Interviewer: What surface of the target does this binder cover?

Designer: A mostly helical face of the ribonuclease VapC from an unclassified Pyrobaculum, where hydrophobic side chains lie among glutamates. The binder is a nanobody. Every structure and outcome here is computed rather than measured, so real binding may differ.

Interviewer: The target sequence is: MLIIDASALAALLMPESGGEEVEKAVKETERVSTLDLAAYEVGNAVWRRVRRGELSMEEGNVVISTLLSLLETFEVFSYREVAADAFKLAVDVGITVYDAAYVVLAKRLDARLLTLDGELLRKFPDVTYAPL

The starting nanobody, numbered sequentially rather than by an antibody scheme, is: QVQLQESGGGLVQAGGSLRLSCAASGNIDSSSLAGWYRQAPGKEREFVAGIVSGITLYADSVKGRFTISRDNAKNTVYLQMNSLKPEDTAVYYCAALDRSSLRLYWGQGTQVTVSS

Folding the sequences together gives this model.
């Protein structure tokens, strides 16, 4: 089982360094899980590309509809599972609550966190999925 | 620079089957989002099925009846439509969002008509 965060999920939809590794990991895994938070985080990443003129509104809508359909193929966990512990971890380690939520979920499920976030890879080598 | 061409549409009775094809010309990343949308008269274009990074995706209204597939060697995406219903009547558009350039390409559409 893999937990995918927003950085890795976005890489399935848009060009990102390391995206090929994310694609391979997802294809090789029967059970991929994420948080409900990922929908908004990736949605905001798409919104930023539209604002910068990198995507049209129509292109952004295609990415968003694909994201929502893709999330239906994953097991999506509620903020209720992680939010309190995520706050504690975020304060303790000095990361955002958003990032901590994925780390908490991965620990709780005894699963690896698939992420492209360099800070998470450095700070949680025992939790994150090995990259390249 | 990418052109998409649909084929396989037509008239079919309810319960019947059709297979749509979408052939791409030009350079498009094999991991790009590719899929099918449809538009019934007076309605907005809606998502039907897609492939992203080998993962197949379906709208709830077509799950279990439609199957999308991709042949990268032929640069072609297929939509197998089984158990067709009158409400599936629409113009079906092939779409591809090239993952590298983030450019969206549409085909010209193929009519599917399901008679009761």
């Amino acid at each position: 089982m893999l937990i995918i965060d927003a950085s890795a999920l976005a890489a399935l939809l848009m060009p990102e360094s390391g995206g090929e590794e994310v694609e391979k990991a997802v294809k090789e895994t029967e059970r991929v899980s994420t948080l409900d938070l990922a929908a908004y985080e990736v949605g905001n990443a798409v919104w930023r590309r539209v604002r910068r003129g990198e995507l049209s509104m129509e292109e952004g809508n295609v990415v968003i509809s694909t994201l929502l359909s893709l999330l239906e193929t994953f097991e999506v966990f509620s903020y209720r599972e992680v939010a309190a512990d995520a706050f504690k971890l975020a304060v303790d380690v000095g990361i955002t609550v958003y990032d901590a939520a994925y780390v908490v979920l991965a620990k709780r499920l005894d699963a690896r966190l698939l992420t492209l976030d360099g800070e998470l890879l450095r700070k949680f080598p025992d939790v994150t999925y090995a990259p390249l | 620079q990418v052109q998409l061409q649909e084929s396989g549409g037509g008239l079919v009775q309810a319960g019947g089957s059709l297979r749509l094809s979408c052939a791409a010309s030009g350079n498009i990343d094999s991991s790009s989002l590719a899929g099918w949308y449809r538009q019934a008269p007076g309605k907005e274009r809606e998502f039907v099925a897609g492939i992203v990074s080998g993962i197949t995706l379906y709208a709830d209204s077509v799950k279990g009846r439609f199957t999308i597939s991709r042949d990268n060697a032929k640069n072609t995406v297929y939509l197998q439509m089984n158990s067709l219903k009158p409400e599936d009547t629409a113009v079906y558009y092939c779409a591809a969002l090239d993952r590298s350039s983030l450019r969206l390409y549409w085909g010209q559409g193929t009519q599917v008509t399901v008679s009761s």

How do they meet?

Designer: The binder's CDR1 and CDR2 rest on target Leu13, Glu23, Thr66, Ser69 and Leu70. Its CDR3 reaches the area around target Pro15, Leu55, Glu59 and Val62. This design is our current lead, and each mutant is built on and compared with whichever design holds that place.

Interviewer: With Leu33His, Ser53Trp and Arg103His in the binder, which way does binding move?

Designer: Predicted binding deteriorates sharply, so the current lead stays. In the lead, binder Leu33 lies against target Leu13 and Thr66, binder Ser53 meets target Glu23, and binder Arg103 forms a salt bridge with target Glu59. The mutant has no reliable pose. Lost hydrophobic contact, crowding and a lost charge pair are all plausible causes.

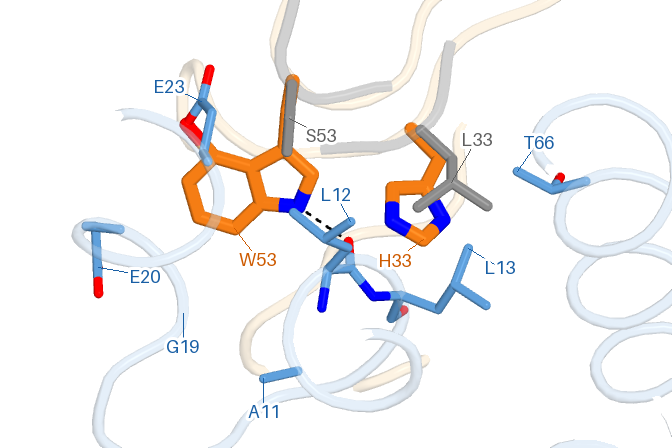
Ser53Trp and Leu33His near target Leu13, Glu23 and Thr66, with old side chains gray, new ones orange and target residues blue. Each close-up shows one of several predicted models, with close polar atoms joined by dashes; the discussion ignores those that don't recur across predictions.

Interviewer: Is the combination of Leu33Ala, Ser53Tyr, Arg103Tyr and Leu104Lys neutral?

Designer: No, it is predicted to be very detrimental and is dropped. It disturbs the same positions plus binder Leu104, which sits against target Glu58, Glu59 and Val62. Lysine might seem to suit those glutamates, but the mutant cannot be placed with confidence, and no single substitution can be blamed.

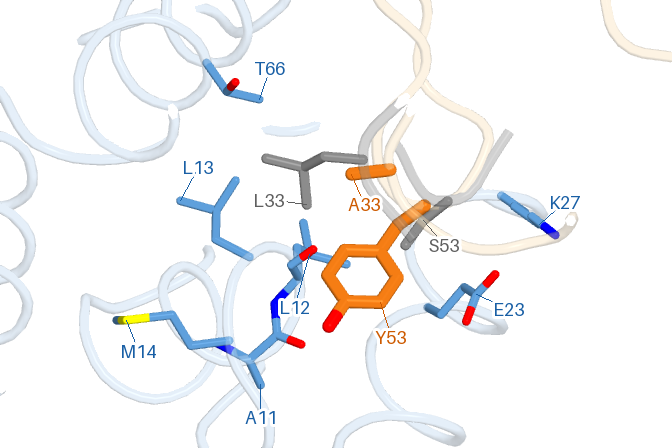
Ser53Tyr and Leu33Ala, laid onto the earlier design's pose, near target Leu13, Glu23, Lys27 and Thr66.

Interviewer: What would you anticipate from Ser31Gly?

Designer: A predicted improvement, and this becomes the current lead. The CDR1 serine only grazes target Glu23, and glycine grazes target Leu12 and Glu23. Those contacts hardly explain the gain, though glycine may let the loop settle more comfortably.

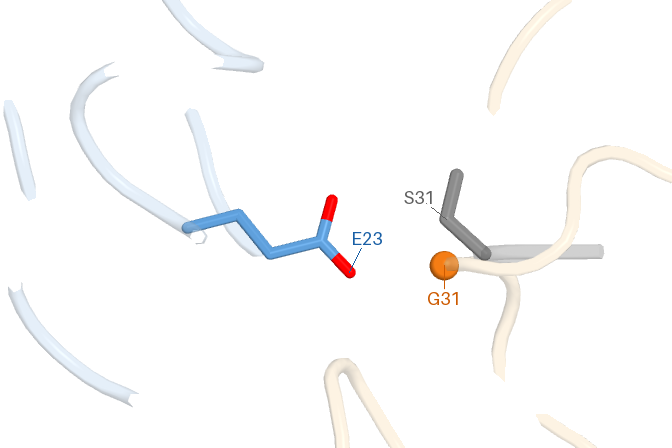
Ser31Gly beside target Glu23.

Interviewer: Do Arg99Gly, Ser100Asp and Leu104Trp tighten or loosen the complex?

Designer: They loosen the modelled complex greatly and are not kept. In the current lead's CDR3, Arg99 lies along target Leu13 and Met14 and pairs with target Glu23, while Ser100 brushes target Pro15. No dependable pose emerges for the mutant. Glycine removes a contacting side chain, aspartate brings negative charge to an acidic surface, and tryptophan may be too large for the leucine's place by target Val62. Any of these could contribute.

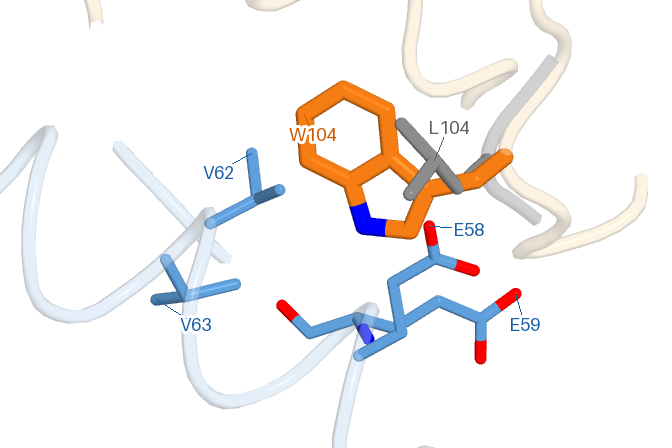
Leu104Trp, laid onto the earlier design's pose, with target Glu58, Glu59, Val62 and Val63.

Interviewer: How would you summarise the consequence of Ser53Ala, Arg99Tyr and Leu104Phe?

Designer: Enhanced binding in the prediction, and all three carry forward. Binder Ala53 keeps the contact with target Glu23 and adds Val26. Binder Tyr99 gives up the salt bridge, but hydrogen-bonds to the backbone of target Leu12 and lies against Leu12, Gly19, Glu20 and Glu23. Binder Phe104 settles among target Pro15, Leu55, Glu59 and Val63, a largely hydrophobic patch that should suit a ring.

The pose also shifts. In the binder's framework, Tyr37 gains contact with target Val62 and a hydrogen bond to target Thr66, and Arg45 gains a salt bridge to target Glu58. Some contacts go, including binder Val52 with target Thr66. The credit belongs to the set as a whole.

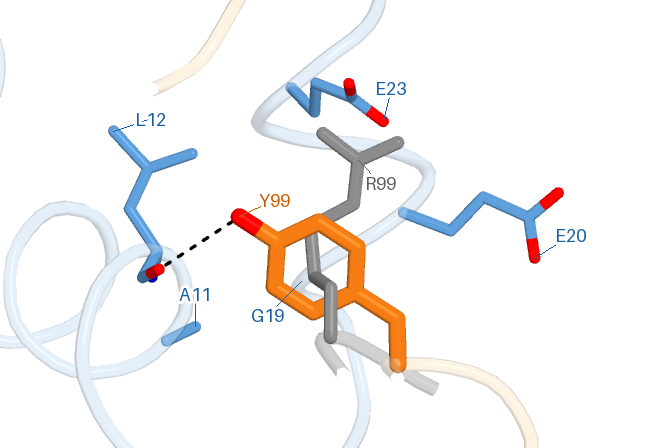
Arg99Tyr, with the old binder laid onto the new pose, near target Leu12, Gly19, Glu20 and Glu23.

Interviewer: In which direction does Gly31Asp move binding?

Designer: Neither way to speak of, by the prediction, so glycine stays. Where glycine only skims target Glu23, aspartate makes a backbone hydrogen bond to it and a salt bridge to target Lys27, and further contacts appear elsewhere. But it also puts a negative charge beside Glu23, which may cancel the benefit.

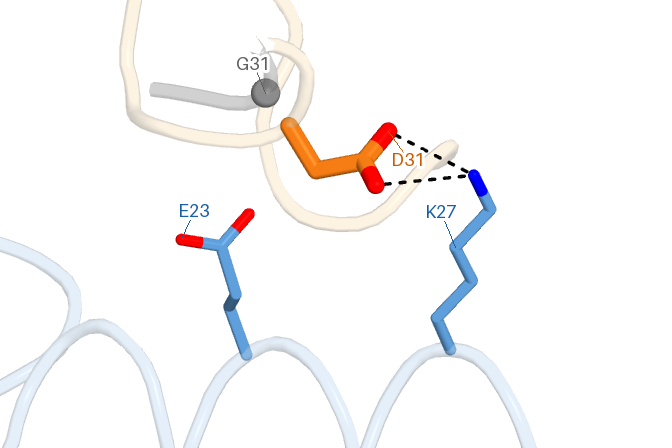
Gly31Asp with target Glu23 and Lys27.

Interviewer: Is Tyr58Thr a neutral change?

Designer: Yes, it is computed to be about neutral, and the current lead stands. Either side chain at this CDR2 position only just reaches target Ser69, so there is probably little to gain or lose.

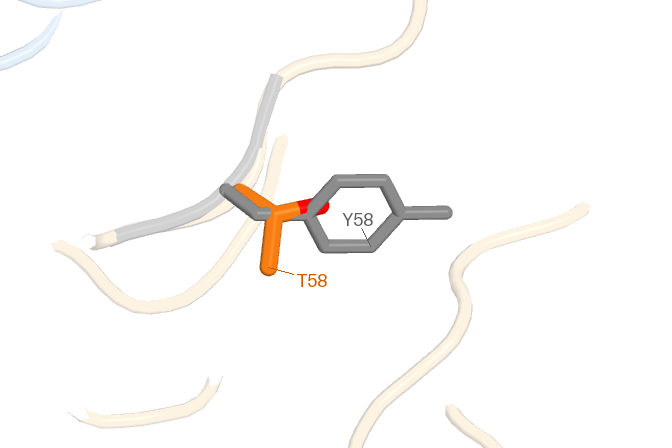
Tyr58Thr, with no target residue close enough to be drawn.

Interviewer: What do you expect from Ala53Gly, Ile55Met, Tyr99Arg and Phe104His?

Designer: A steep decline in predicted binding, so none is kept. The mutant has no trustworthy pose. It replaces binder Ala53 by target Val26, binder Ile55 on target Thr73, and both CDR3 rings, by target Leu12 and Pro15. Giving up the fit of tyrosine and phenylalanine together is a plausible cause, but the CDR2 substitutions may share the blame.

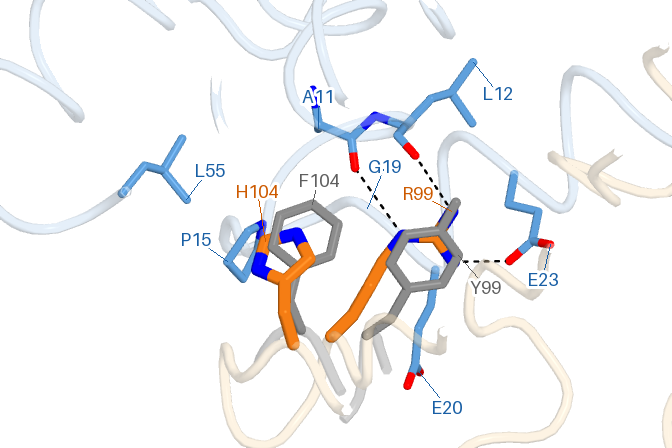
Tyr99Arg and Phe104His near target Leu12, Pro15, Glu20, Glu23 and Leu55.

Interviewer: Does Leu33Pro tighten or loosen the complex?

Designer: It tightens the modelled complex and joins the current lead. The CDR1 leucine rests on target Leu13, whereas proline makes only glancing contact with target Leu12. Meanwhile binder Asp29 comes against target Glu20. Since direct contact at position 33 shrinks, the gain may come from proline restricting the loop's shape.

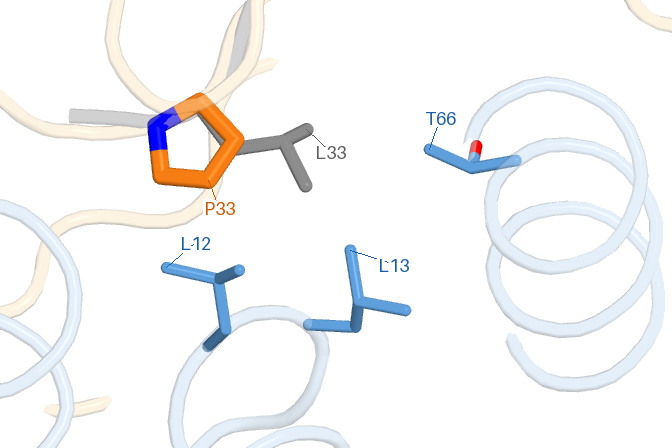
Leu33Pro with target Leu12, Leu13 and Thr66.

Interviewer: What is the consequence of Phe104Leu?

Designer: Greatly reduced binding in the prediction, so phenylalanine stays. The ring spans target Pro15, Leu55, Glu59 and Val63, while leucine retains only Glu59. Binder Phe47 also loses its contact with target Ser65. This mutant isolates position 104 and suggests that being hydrophobic is not enough: the side chain must reach across the patch.

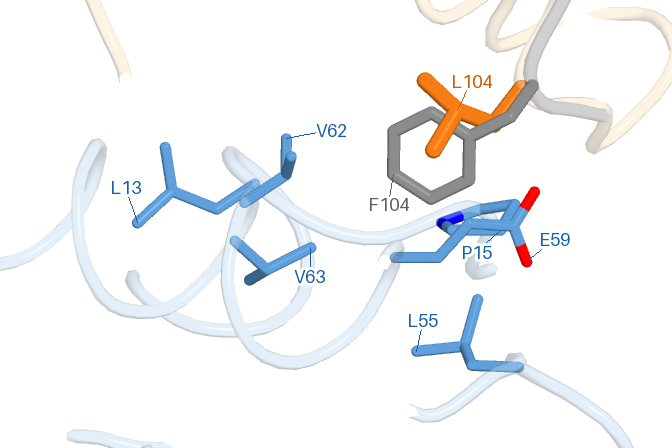
Phe104Leu with target Pro15, Leu55, Glu59 and Val63.

Interviewer: Which way does binding go with Ser32Gly, Thr56Leu and Ser100Gly?

Designer: There is essentially no predicted change, and the current lead stays. None of these binder positions has a lasting target contact beforehand, and afterwards only Gly32 brushes target Glu23. Binder Asp29 stops resting on target Glu20, at no evident net cost.

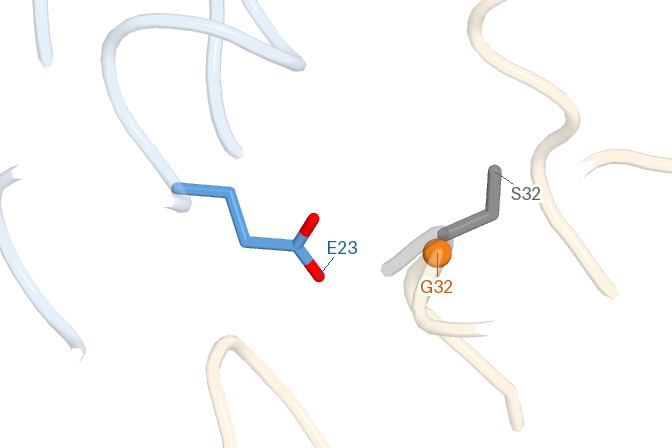
Ser32Gly beside target Glu23.

Interviewer: Are Asp29Asn, Leu57Ser, Leu97Trp and Leu102Val neutral together?

Designer: No, they are predicted to be highly detrimental and are discarded. Binder Asn29 still meets target Glu20, without the like charge, but binder Ser57 loses target Leu70. In CDR3, Trp97 keeps target Met14 and Pro15 but loses Leu13, and Val102 only skims target Pro15 and Glu16, where leucine sits snugly. Binder Tyr99 and Phe104 lose some packing too. Despite a few new contacts, the hydrophobic fit seems to erode in several places.

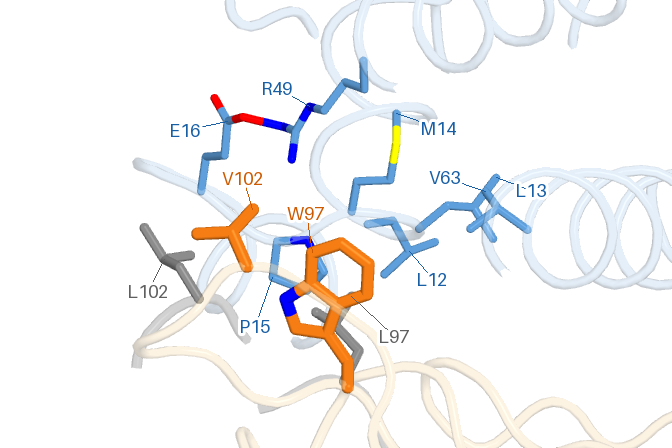
Leu97Trp and Leu102Val near target Leu13, Met14, Pro15 and Glu16.

Interviewer: What would you anticipate from Ile28Thr, Gly31Ile, Ser32Gly and Ser100Gly?

Designer: An improvement in computed binding, making this the current lead. The substituted residues hardly engage the target: a faint contact with target Glu23 passes from binder position 31 to 32. Nearby, binder Ser30 gains a hydrogen bond to target Glu20, while binder Asp29 no longer presses its negative charge against that glutamate. A rearranged CDR1 may therefore be responsible. Both new glycines also occur in an earlier neutral mutant, which hints at position 28 or 31 without isolating either.

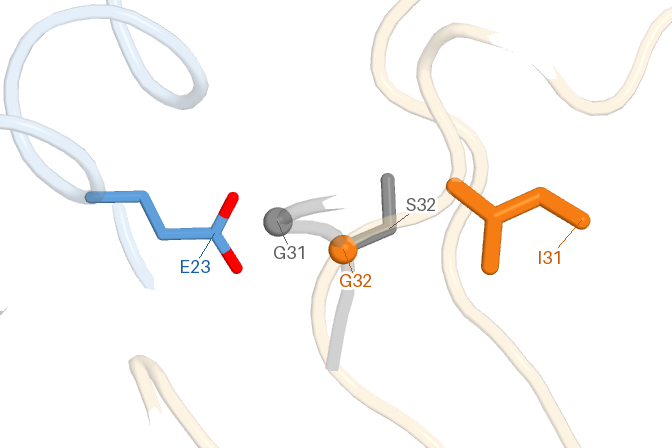
Gly31Ile and Ser32Gly, with the old binder laid onto the new pose, beside target Glu23.

Interviewer: On this background, does Phe104Leu tighten or loosen the complex?

Designer: It loosens the modelled complex, plainly though less severely than before, and phenylalanine is retained. Leucine again holds target Glu59 but loses Pro15, Leu55 and Val63. The preference for the ring thus holds with a different CDR1.

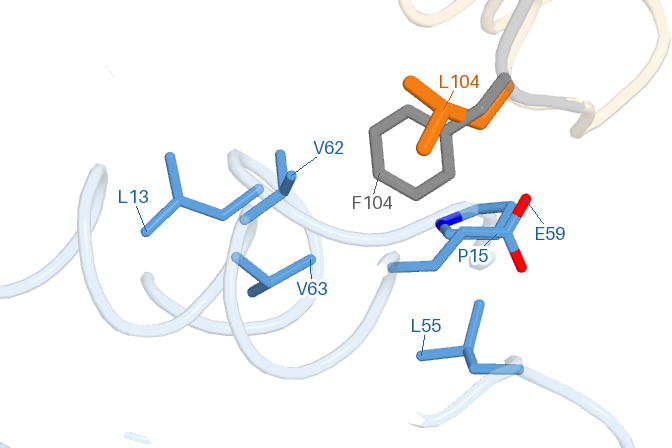
Phe104Leu among target Leu13, Pro15, Leu55, Glu59, Val62 and Val63.

Interviewer: How would you sum up Asp29Ile, Val52Met, Ala53Tyr and Ile55Leu?

Designer: Much reduced binding is predicted, and the current lead stays. In the lead, binder Asp29 hardly reaches target Glu20, but CDR2 fits closely: Val52 on target Leu12 and Leu13, Ala53 on target Glu23 and Val26, and Ile55 on target Leu70 and Thr73. The mutant has no reliable placement. Larger or differently branched side chains may disrupt that fit.

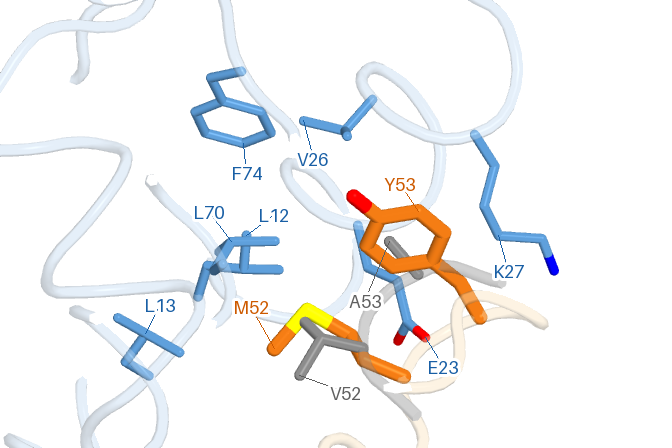
Ala53Tyr and Val52Met near target Leu12, Leu13, Glu23, Val26 and Leu70.

Interviewer: Which design comes out best overall?

Designer: The one carrying Ile28Thr, Ser31Ile, Ser32Gly, Leu33Pro, Ser53Ala, Arg99Tyr, Ser100Gly and Leu104Phe. It is predicted to bind far better than the starting nanobody, with a confidently modelled interface.

Its sequence is: QVQLQESGGGLVQAGGSLRLSCAASGNTDSIGPAGWYRQAPGKEREFVAGIVAGITLYADSVKGRFTISRDNAKNTVYLQMNSLKPEDTAVYYCAALDYGSLRFYWGQGTQVTVSS

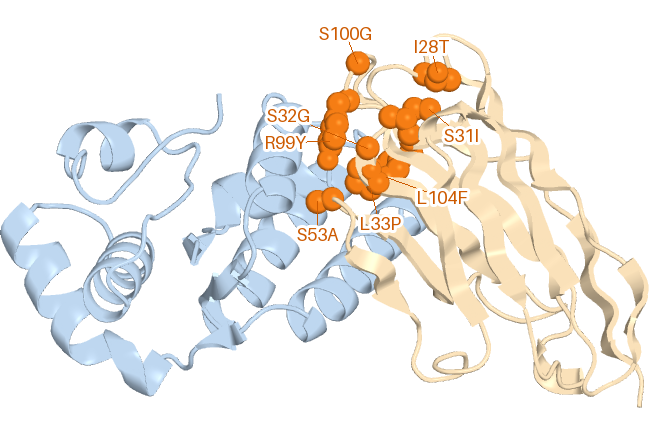
The whole final complex, with the target pale blue, the binder pale orange and side chains that differ from the start as orange spheres.

Interviewer: So what does this target want from a binder?

Designer: The predictions favor well-fitted hydrophobic side chains, with polar partners for the surrounding glutamates. The clearest case is binder Phe104, spanning target Pro15, Leu55 and Val63. With less direct evidence, they favor binder Tyr99 bonding to the backbone of target Leu12, and leucines at binder positions 97 and 102 around target Pro15.

In CDR2, they favor a small Ala53, with aliphatic Val52, Ile55 and Leu57 covering target Leu12, Leu13 and Leu70. The framework takes part too: Tyr37, Phe47 and Trp106 lie along the target helix from Val62 to Ser69, while binder Arg45 and Lys63 pair with target Glu58 and Glu72. CDR1, with Pro33, seems to help mainly through its shape, presenting Ser30 to target Glu20.

The predictions argue against leucine at binder position 104, and show no gain from an extra aspartate beside target Glu23. Bulky aromatics at binder position 53 and shortened side chains at 57 and 102 also look best avoided, though each appears only alongside other substitutions.